Target, 3-deoxy-7-phosphoheptulonate synthase: MKEQSRMEKMMIAGPCSIESYGQAMETAKYLKSLGVKNFRGGAFKPRTSPDSFQGLGREALEIMKAVKKETGLITSTEVMDGKDIAAVYDAVDILQIGSRNMHNYTLLQTVGAQDKPIILKRGMSATMEEWIKASEYIRRAGNDNIIMCERGIRTFDTYTRNTMDIAAIPIIKNETGLPVIADPSHGTGRKELILPMSKAALAAGADGIMVEVHPQPERALSDGEQSLSFEEFRYFYREIKSRD

Starting nanobody, numbered sequentially along its chain: QVQLVESGGGLVQAGGSLRLACIASGRDFRKYDMAWFRQAPGKEREFVAAISFNGLFLYYGESVKGRFTISRDNAKNTVYLQMNRLKPEDTAVYFCAAVRAKYRDIVRPEDFDFWGQGTQVTVSS

Here is the predicted structure of the unmutated complex.
Amino acid sequence: MKEQSRMEKMMIAGPCSIESYGQAMETAKYLKSLGVKNFRGGAFKPRTSPDSFQGLGREALEIMKAVKKETGLITSTEVMDGKDIAAVYDAVDILQIGSRNMHNYTLLQTVGAQDKPIILKRGMSATMEEWIKASEYIRRAGNDNIIMCERGIRTFDTYTRNTMDIAAIPIIKNETGLPVIADPSHGTGRKELILPMSKAALAAGADGIMVEVHPQPERALSDGEQSLSFEEFRYFYREIKSRD
Amino acid sequence: QVQLVESGGGLVQAGGSLRLACIASGRDFRKYDMAWFRQAPGKEREFVAAISFNGLFLYYGESVKGRFTISRDNAKNTVYLQMNRLKPEDTAVYFCAAVRAKYRDIVRPEDFDFWGQGTQVTVSS
């Protein structure tokens, strides 16, 4: 599409989790130096084990405020529970609903009452119809400012953690009129696939890309194997922007 | 229902910079997609840049990409166009345009309902 060359694609980058002030601020400053405008970092982490790193919680929200103040980046984090919405709202520019909470209709209605942008990630086993209907819970609560995020679905294939549903991108844009971004970090769970899946998503009409970045991915407290190092992200970002 | 007033135009030498502002009056500015277009004498109106109502999606015409930056300040009901490394080819009347957000790409003049009167930008060699 000729109009694709005119749109500056949204790049959301940052760590899976906020692990410390130093890790977050170093990452944010590096991304800003490359021209990235949107920063992500998890404060509350949904984990399958209660013994795993749960996120820094409210401390991470204070770190996100500091990142925004120091860098001017547009910030985002996941909210998992209605009790935390006021704190998350105050701390970041964009609220994210994670894949595990796509069916949490009460939470969707609560973020729908807010006046900030919502990133709505597709559930890992959700149909496109279910995903569209989840966005309608947000809209009917009063918030039309929704960004749909394709981040891979479970299939029978075992070579990747998730299968990235590239076809959903143009379908959801056409059915909803909402912007659609892709998350290739979660989309396959394999960092070597981030670049080719990002190119595929953009060719299919994605309005942006979300990727995980960590200064030392091998030491990350969550999702290290799908996080890009700073040097890997610089190469990735150059390749995404090479024709612009 | 929305009135748009541009400012910041003028004469500048090639290689220089100008910053245009467009102040919107009326209700619900934060629900409008905003754009800049330009028109040189004898030419059709050309898309320059657009910004979505939430400020998250930015569009640029190919001839200005990398040199111009669009931004908005919803608290001030204002959209800006920062123009750097200006060329004589940038000489035109610059128009601010607005449309209530419709969740799609907005890059054609017919996509916009409200227009300002324009501000002249002249770039000398």
């Amino acid at each position: 599409m000729k109009e694709q060359s005119r749109m500056e694609k949204m790049m959301i980058a940052g760590p899976c989790s906020i692990e410390s002030y130093g890790q977050a601020m170093e990452t944010a400053k590096y991304l800003k130096s490359l021209g990235v405008k949107n920063f992500r970092g998890g404060a509350f982490k949904p984990r399958t084990s209660p013994d795993s790193f749960q996120g820094l919680g409210r401390e991470a929200l204070e770190i996100m405020k500091a990142v925004k103040k120091e860098t001017g980046l547009i910030t985002s984090t996941e909210v998992m529970d209605g009790k935390d919405i006021a704190a998350v709202y105050d701390a970041v520019d964009i609220l994210q609903i994670g894949s595990r909470n796509m069916h949490n209709y009460t939470l969707l209605q609560t973020v729908g009452a807010q006046d900030k942008p919502i990133i709505l990630k597709r559930g890992m086993s959700a149909t496109m119809e279910e995903w569209i209907k989840a966005s309608e819970y947000i809209r009917r609560a009063g918030n039309d400012n929704i960004i749909m995020c394709e981040r891979g679905i479970r299939t029978f294939d075992t070579y990747t953690r998730n299968t990235m549903d590239i076809a959903a991108i143009p379908i959801i844009k056409n059915e909803t009129g909402l912007p659609v971004i892709a998350d290739p970090s979660h989309g396959t769970g394999r960092k070597e696939l981030i670049l080719p899946m990002s190119k595929a998503a953009l060719a299919a009409g994605a309005d942006g890309i979300m990727v995980e970045v960590h200064p030392q991915p091998e030491r990350a407290l969550s999702d290290g194997e799908q996080s890009l190092s700073f040097e890997e992200f610089r190469y990735f970002y150059r390749e995404i922007k090479s024709r612009d | 229902q929305v009135q748009l007033v541009e400012s910041g135009g003028g004469l500048v030498q090639a290689g220089g910079s100008l910053r245009l502002a467009c102040i919107a009056s009326g209700r619900d500015f934060r629900k409008y997609d905003m754009a800049w277009f330009r028109q040189a004498p004898g030419k059709e109106r050309e898309f320059v840049a657009a910004i979505s109502f939430n400020g998250l999606f930015l569009y640029y015409g190919e001839s200005v990409k990398g040199r111009f930056t669009i931004s908005r300040d919803n608290a001030k009901n204002t959209v800006y166009l920062q123009m750097n490394r200006l060329k004589p080819e940038d000489t035109a009347v610059y128009f601010c345009a607005a449309v209530r957000a419709k969740y799609r790409d907005i890059v054609r003049p017919e996509d916009f309902d409200f227009w300002g009167q324009g501000t002249q930008v002249t770039v000398s060699s």

All structures and binding effects here are model predictions, not experimental findings.

## Round 1: L56Y

Is the nanobody mutation L56Y predicted to be affinity-enhancing, affinity-reducing or neutral?

Result: Affinity-reducing, by prediction. In CDR2, L56 nestles among the target's nonpolar M10, I74, I94 and P117. With tyrosine, the model finds no reliable binding arrangement. A larger ring with a hydroxyl probably suits this patch poorly. The starting sequence remains the working design.

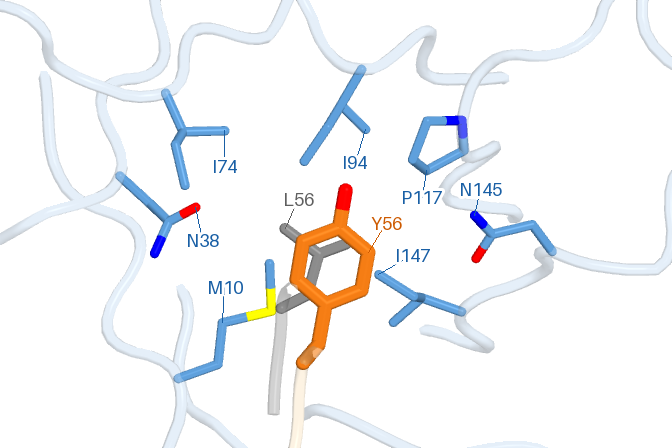
L56Y near target M10, I74, I94 and P117, with the old side chain gray, the new one orange and target residues blue. Here and below, any dashes link polar atoms that lie close in one sampled model; the text goes by what most predictions agree on, which may be fewer bonds.

## Round 2: F57I and D105E

True or false: the F57I/D105E variant is predicted to bind less tightly than the working design.

Result: True, it is expected to bind less tightly. F57 in CDR2 lies against target M7, M10, I147, P179 and D207, while D105 in CDR3 sits near the like-charged target D207. The variant cannot be placed confidently. Isoleucine gives up a broad ring and glutamate retains the negative charge, but their effects cannot be separated. Neither is kept.

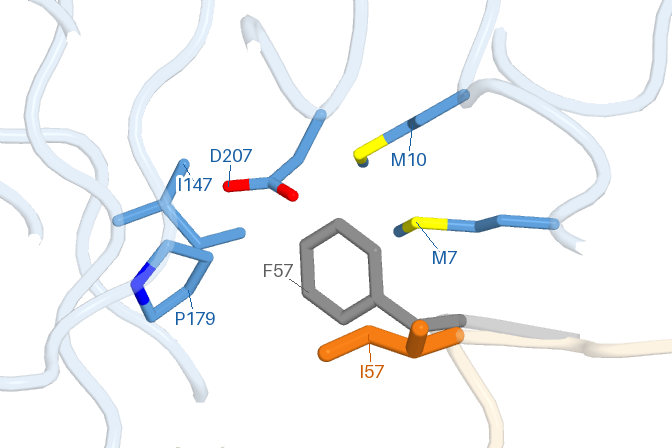
F57I, overlaid on the earlier pose, with target M7, M10, I147, P179 and D207.

## Round 3: D105G

Could you assess whether D105G makes a better or a worse predicted binder?

Result: A better binder, as modelled. Glycine removes the negative charge near target D207, and its backbone hydrogen-bonds to target E3. The binder's Y59 also gains contact with target E3 and R6, and its R104 hydrogen-bonds to the backbone of target K173. Reduced repulsion or a more flexible loop may explain the gain. D105G joins the working design.

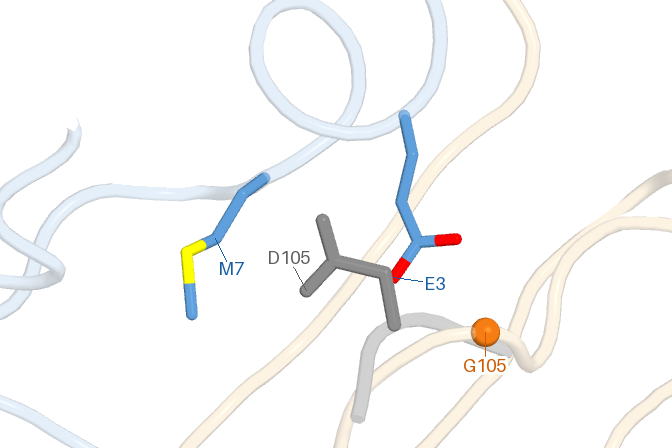
D105G beside target E3 and M7.

## Round 4: D33S and F57W

Will D33S with F57W let the binder engage the target more strongly in the model?

Result: Yes, stronger binding is predicted. Position 33 in CDR1 has no consistent target contact before or after. W57 keeps the phenylalanine's partners and adds a hydrogen bond to the backbone of target D207, which an indole NH can donate and a phenyl ring cannot. Contact with target E8 passes from the binder's L58 to its Y60. This round alone cannot apportion the credit, and both mutations carry forward.

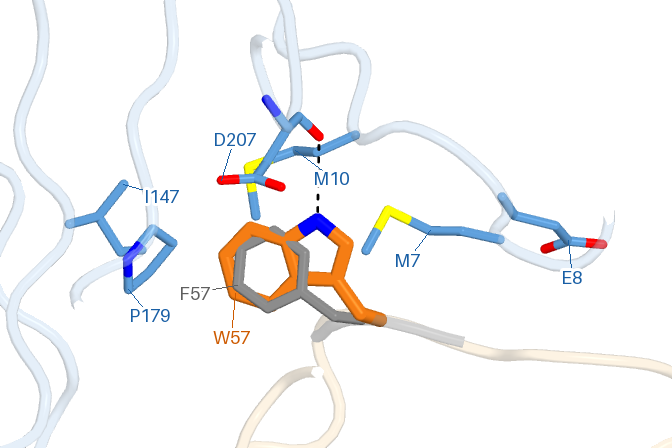
F57W among target M7, M10, I147, P179 and D207.

## Round 5: R30H and Y59Q

Classify the predicted effect of R30H with Y59Q as affinity-enhancing, affinity-reducing or neutral.

Result: Strongly affinity-reducing in the model. R30 in CDR1 only grazes target D115, whereas Y59 in CDR2 rests against target E3, R6 and M7. No dependable complex emerges. Losing the aromatic surface, the positive charge or both could be responsible, and the pair is dropped.

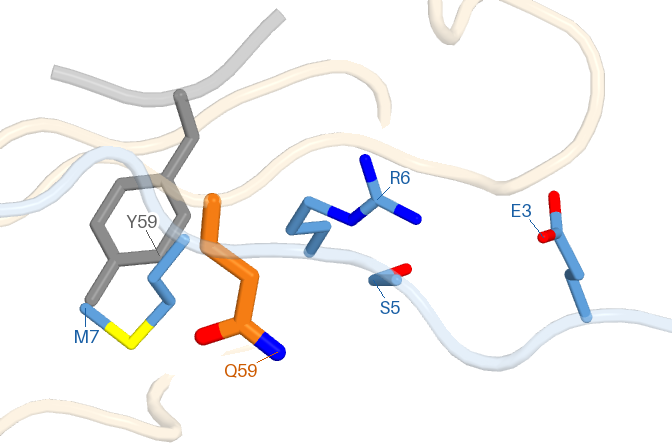
Y59Q beside target E3, S5, R6 and M7.

## Round 6: W57F and G105D

True or false: the W57F/G105D variant is expected to bind less tightly than the working design.

Result: True, weaker binding is predicted. Position 57 loses its hydrogen bond to target D207 and its contact with target I147. D105 trades glycine's hydrogen bond to target E3 for a like-charge approach, and the binder's D111 also nears E3. New contacts from binder Y103 to the backbone of target L178, and from binder V107 to target R6, apparently do not compensate. Both reversions are discarded.

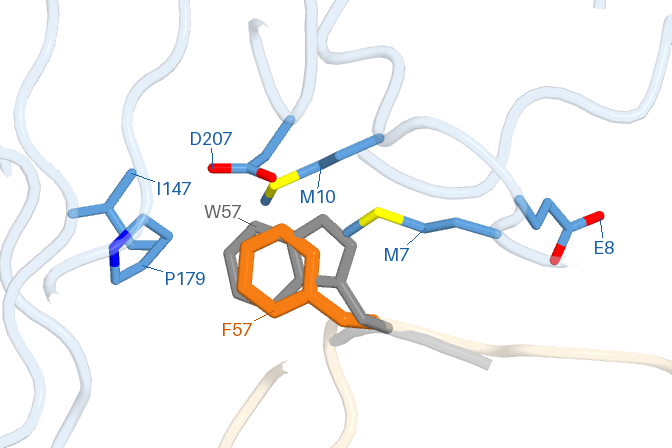
W57F with target M7, E8, M10, I147, P179 and D207.

## Round 7: W57F

Does W57F alone make a better or a worse predicted binder?

Result: A worse binder, as computed. Phenylalanine touches the same target residues but lacks the hydrogen bond to the D207 backbone. Elsewhere, binder Y103 leaves target M7, while binder L58, Y103 and I106 gain contacts with target E8, L178 and E3, respectively. This single change shows that tryptophan itself helps, probably through its larger ring and its hydrogen bond. W57 stays.

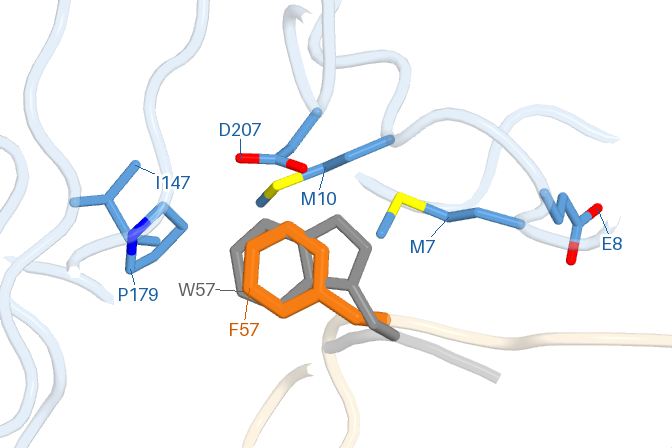
W57F amid target M7, M10, I147, P179 and D207.

## Round 8: R30E

Is R30E expected to let the binder engage the target more strongly?

Result: No, much weaker binding is predicted. R30 makes only glancing contact with target D115, and the glutamate variant has no convincing placement. Reversing the charge near an aspartate may introduce repulsion, but so light a contact does not explain a loss this large. R30 is retained.

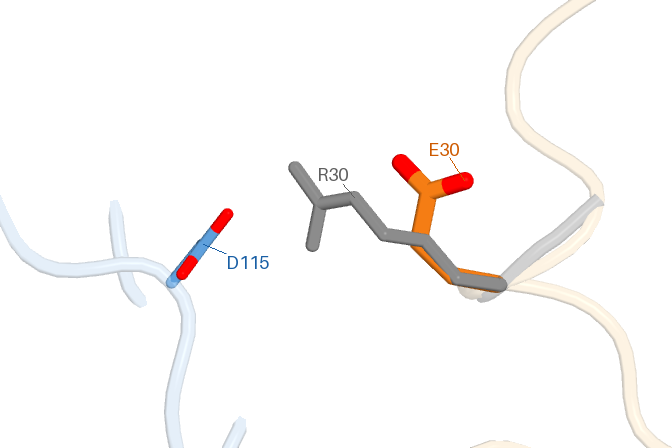
R30E, overlaid on the earlier pose, near target D115.

## Round 9: L56K

Would you class L56K as affinity-enhancing, affinity-reducing or neutral in the model?

Result: Sharply affinity-reducing, by prediction. The model no longer settles on a complex. Lysine would bring a charge into leucine's place among target M10, I74, I94 and P117, where shedding water is likely to be costly. Together with round 1, this suggests a preference for a medium-sized nonpolar side chain, and L56 stays.

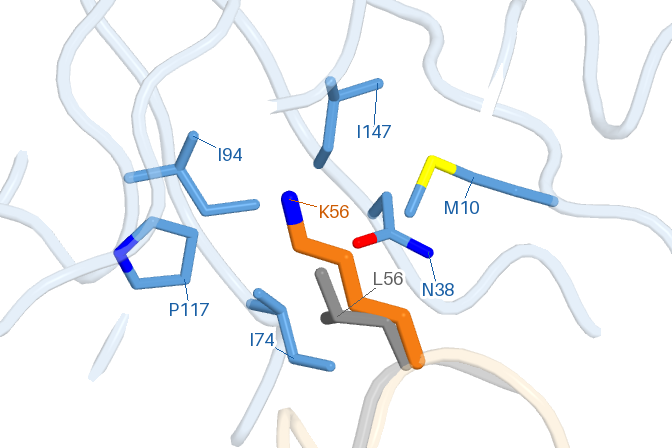
L56K, overlaid on the earlier pose, among target M10, I74, I94 and P117.

## Round 10: L56A and Y103R

True or false: the L56A/Y103R variant is modelled to bind less tightly than the working design.

Result: True, far less tightly in the model. In the working design, Y103 of CDR3 lies against target M7, L178, P179 and D207, and hydrogen-bonds to D207. The variant's position is uncertain. Alanine probably underfills the leucine's patch, while arginine puts a charge beside mostly nonpolar partners. Either could be at fault, and neither is adopted.

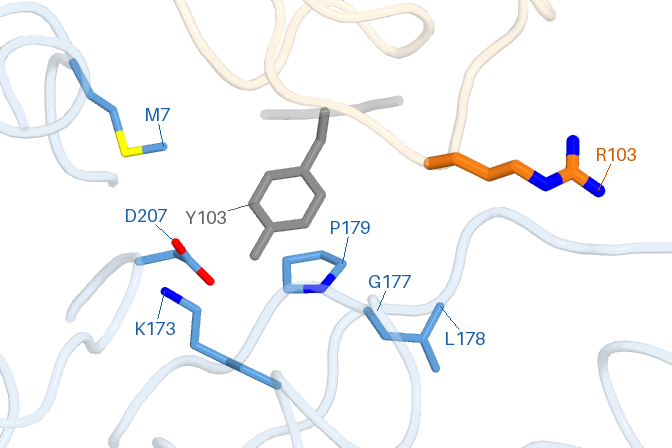
Y103R, overlaid on the earlier pose, with target M7, L178, P179 and D207.

## Round 11: L56K and Y59R

Could you judge whether L56K with Y59R gives a better or a worse predicted binder?

Result: A much worse binder, as modelled, with no trustworthy placement. Arginine at 59 might pair with target E3, but would also sit near the positive target R6. Since L56K alone already causes a large loss, little can be learned about Y59R. The working design is unchanged.

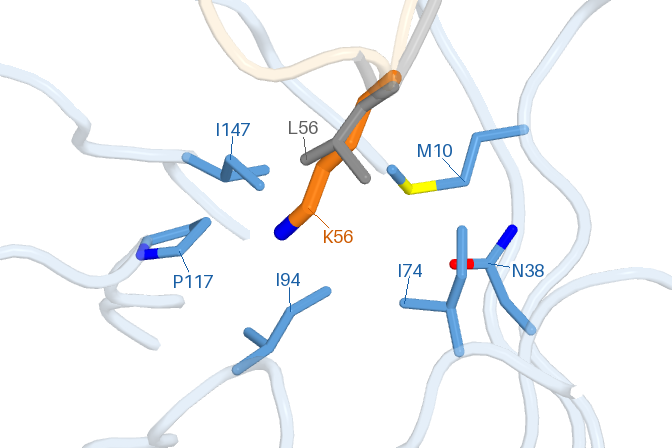
L56K, overlaid on the earlier pose, near target M10, N38, I74, I94, P117 and I147.

## Round 12: Y59N

Will Y59N strengthen the binder's predicted engagement with the target?

Result: No, it is expected to bind far less strongly. Tyrosine spans target E3, R6 and M7, and with asparagine the model cannot place the binder reliably. A short amide probably cannot replace the ring's broad contact, a reading that also fits the glutamine and arginine variants. Y59 stays.

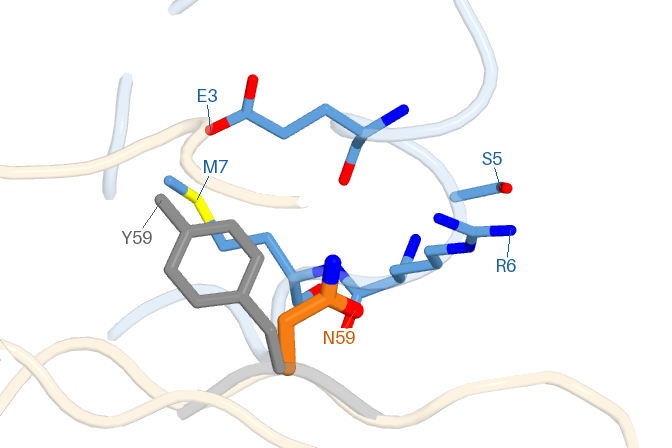
Y59N, overlaid on the earlier pose, beside target E3, R6 and M7.

## Round 13: F53K and L58P

Classify F53K with L58P by predicted effect: affinity-enhancing, affinity-reducing or neutral.

Result: Strongly affinity-reducing, as computed. In CDR2, F53 leans on target N145, and L58 forms a backbone-to-backbone hydrogen bond with target E8. The variant yields no credible arrangement. Proline lacks a backbone NH and could disrupt that pairing, though losing the ring at 53 may matter too. Both are set aside.

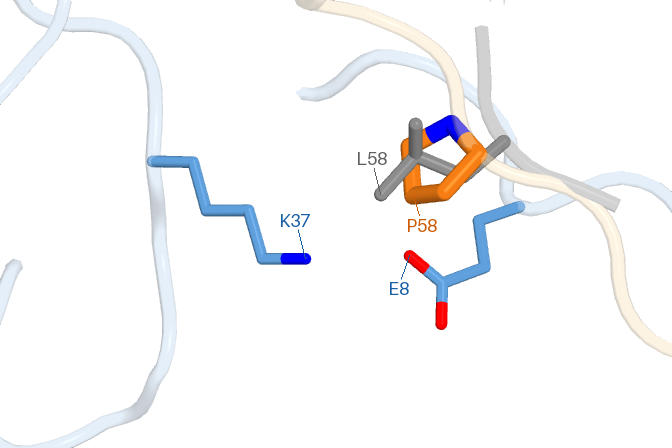
L58P, overlaid on the earlier pose, beside target E8 and K37.

## Round 14: L58M and I106F

True or false: the L58M/I106F variant has weaker predicted binding than the working design.

Result: True, it is expected to bind much less tightly. M58 preserves the backbone bond to target E8. In CDR3, I106 just brushes target E3, and F106 has no consistent contact. The binder's Y103 loses touch with target M7 and D207, including its hydrogen bond. The bulkier residue at 106 may disturb the loop, but it is not tested alone. Neither mutation is kept.

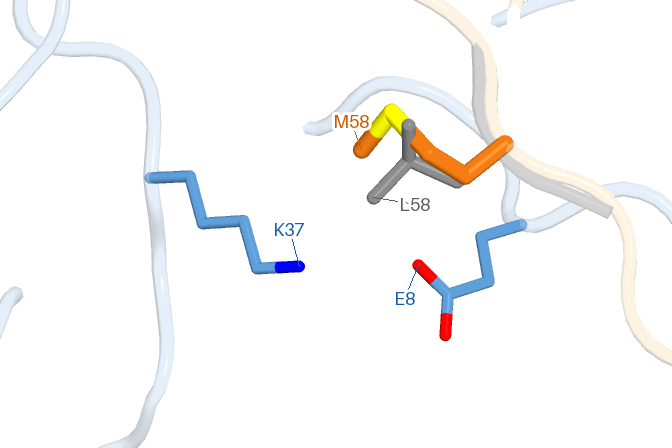
L58M next to target E8 and K37.

## Round 15: Y59N and Y103L

Would Y59N with Y103L make a better or a worse binder in the model?

Result: A far worse predicted binder, without a well-defined complex. Leucine at 103 cannot make tyrosine's side-chain hydrogen bond to target D207. However, Y59N alone is enough for a large loss, so the cost of Y103L is unknown. Both tyrosines remain.

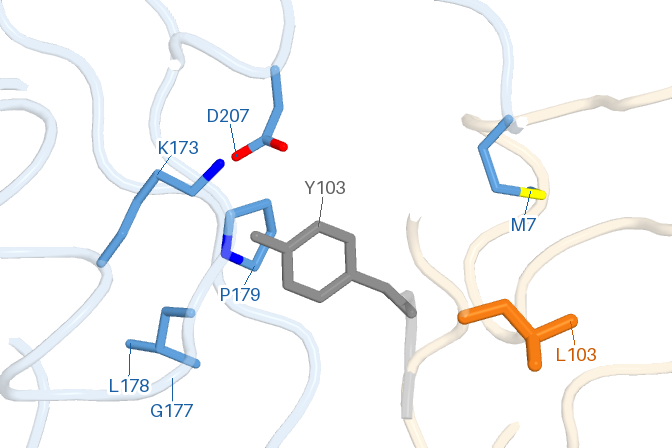
Y103L with target M7, L178, P179 and D207.

## Round 16: L58F and G105D

Will L58F with G105D let the binder engage the target more strongly, by prediction?

Result: Yes, more strongly in the model. F58 keeps the backbone bond to target E8, while D105 gives up glycine's hydrogen bond and brings like charge near target E3. These contacts do not explain the gain. Round 3 favored glycine at 105, which hints that F58 is responsible, but no variant isolates it. Both enter the working design.

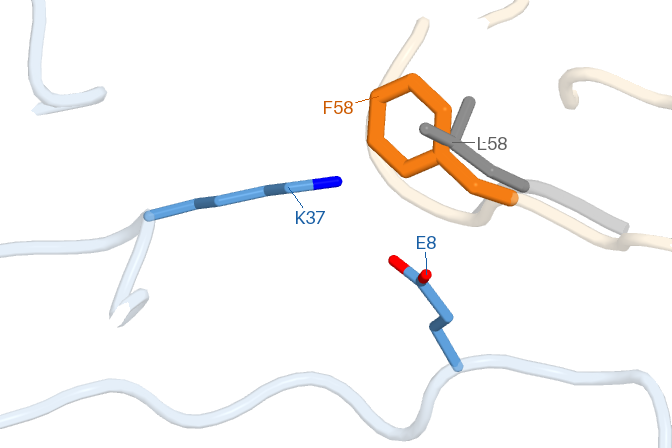
L58F beside target E8 and K37.

## Round 17: N54L and F58W

Is N54L with F58W predicted to be affinity-enhancing, affinity-reducing or neutral?

Result: Greatly affinity-reducing, as modelled. N54 in CDR2 touches and hydrogen-bonds to target N145, and F58 pairs with the backbone of target E8. The variant cannot be positioned with confidence. Leucine has no side-chain hydrogen-bonding group, and tryptophan may be too bulky at 58, so the cause is unresolved. The pair is dropped.

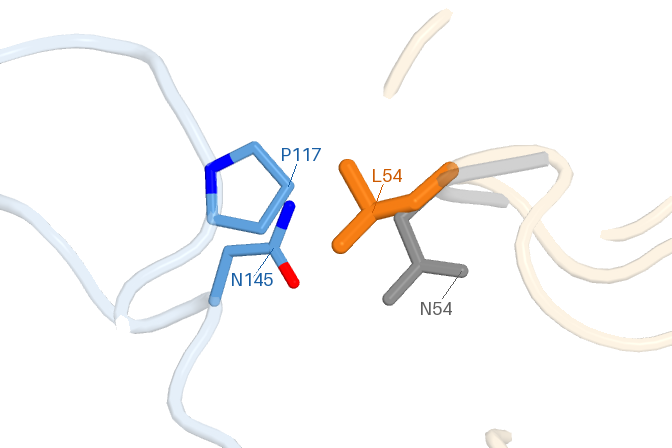
N54L, overlaid on the earlier pose, near target P117 and N145.

## The final design

The best design overall comes from round 16: QVQLVESGGGLVQAGGSLRLACIASGRDFRKYSMAWFRQAPGKEREFVAAISFNGLWFYYGESVKGRFTISRDNAKNTVYLQMNRLKPEDTAVYFCAAVRAKYRDIVRPEDFDFWGQGTQVTVSS

It carries D33S, F57W and L58F, with position 105 back at aspartate. Its predicted binding is far better than the starting nanobody's, and its modelled interface is moderately confident.

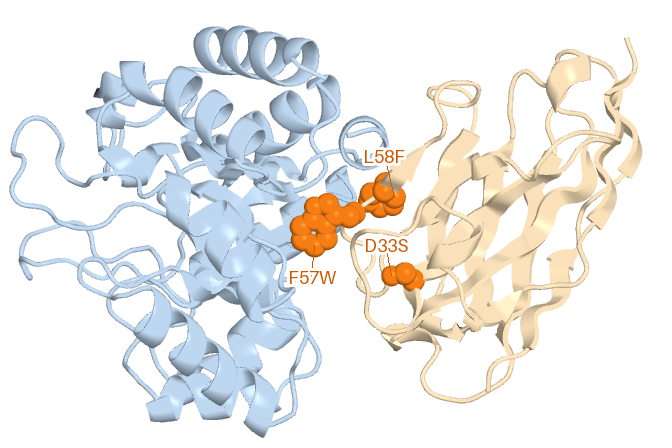
The final complex, with the target pale blue, the binder pale orange and the side chains that differ from the start as orange spheres.

## What the target wants

The predictions favor an interface led by CDR2. They prefer leucine at binder position 56 against target M10, I74, I94 and P117, tryptophan at 57 to cover the neighboring nonpolar surface and bond to the target's D207 backbone, and tyrosine at 59 against target R6 and M7. Binder positions 58 and 60 pair through their backbones with target E8 and R6, and phenylalanine at 58 appears suitable.

The binder's F53 and N54 at target N145, and its Y103 at target M7, L178, P179 and D207, look worth preserving, although none is mutated alone. Position 105 can be glycine or aspartate, depending on context.

The models argue against lysine or tyrosine at binder position 56, a smaller ring at 57, a short polar side chain at 59 and glutamate at 30. Proline at 58 and phenylalanine at 106 are also suspect, on the weaker evidence of paired mutations.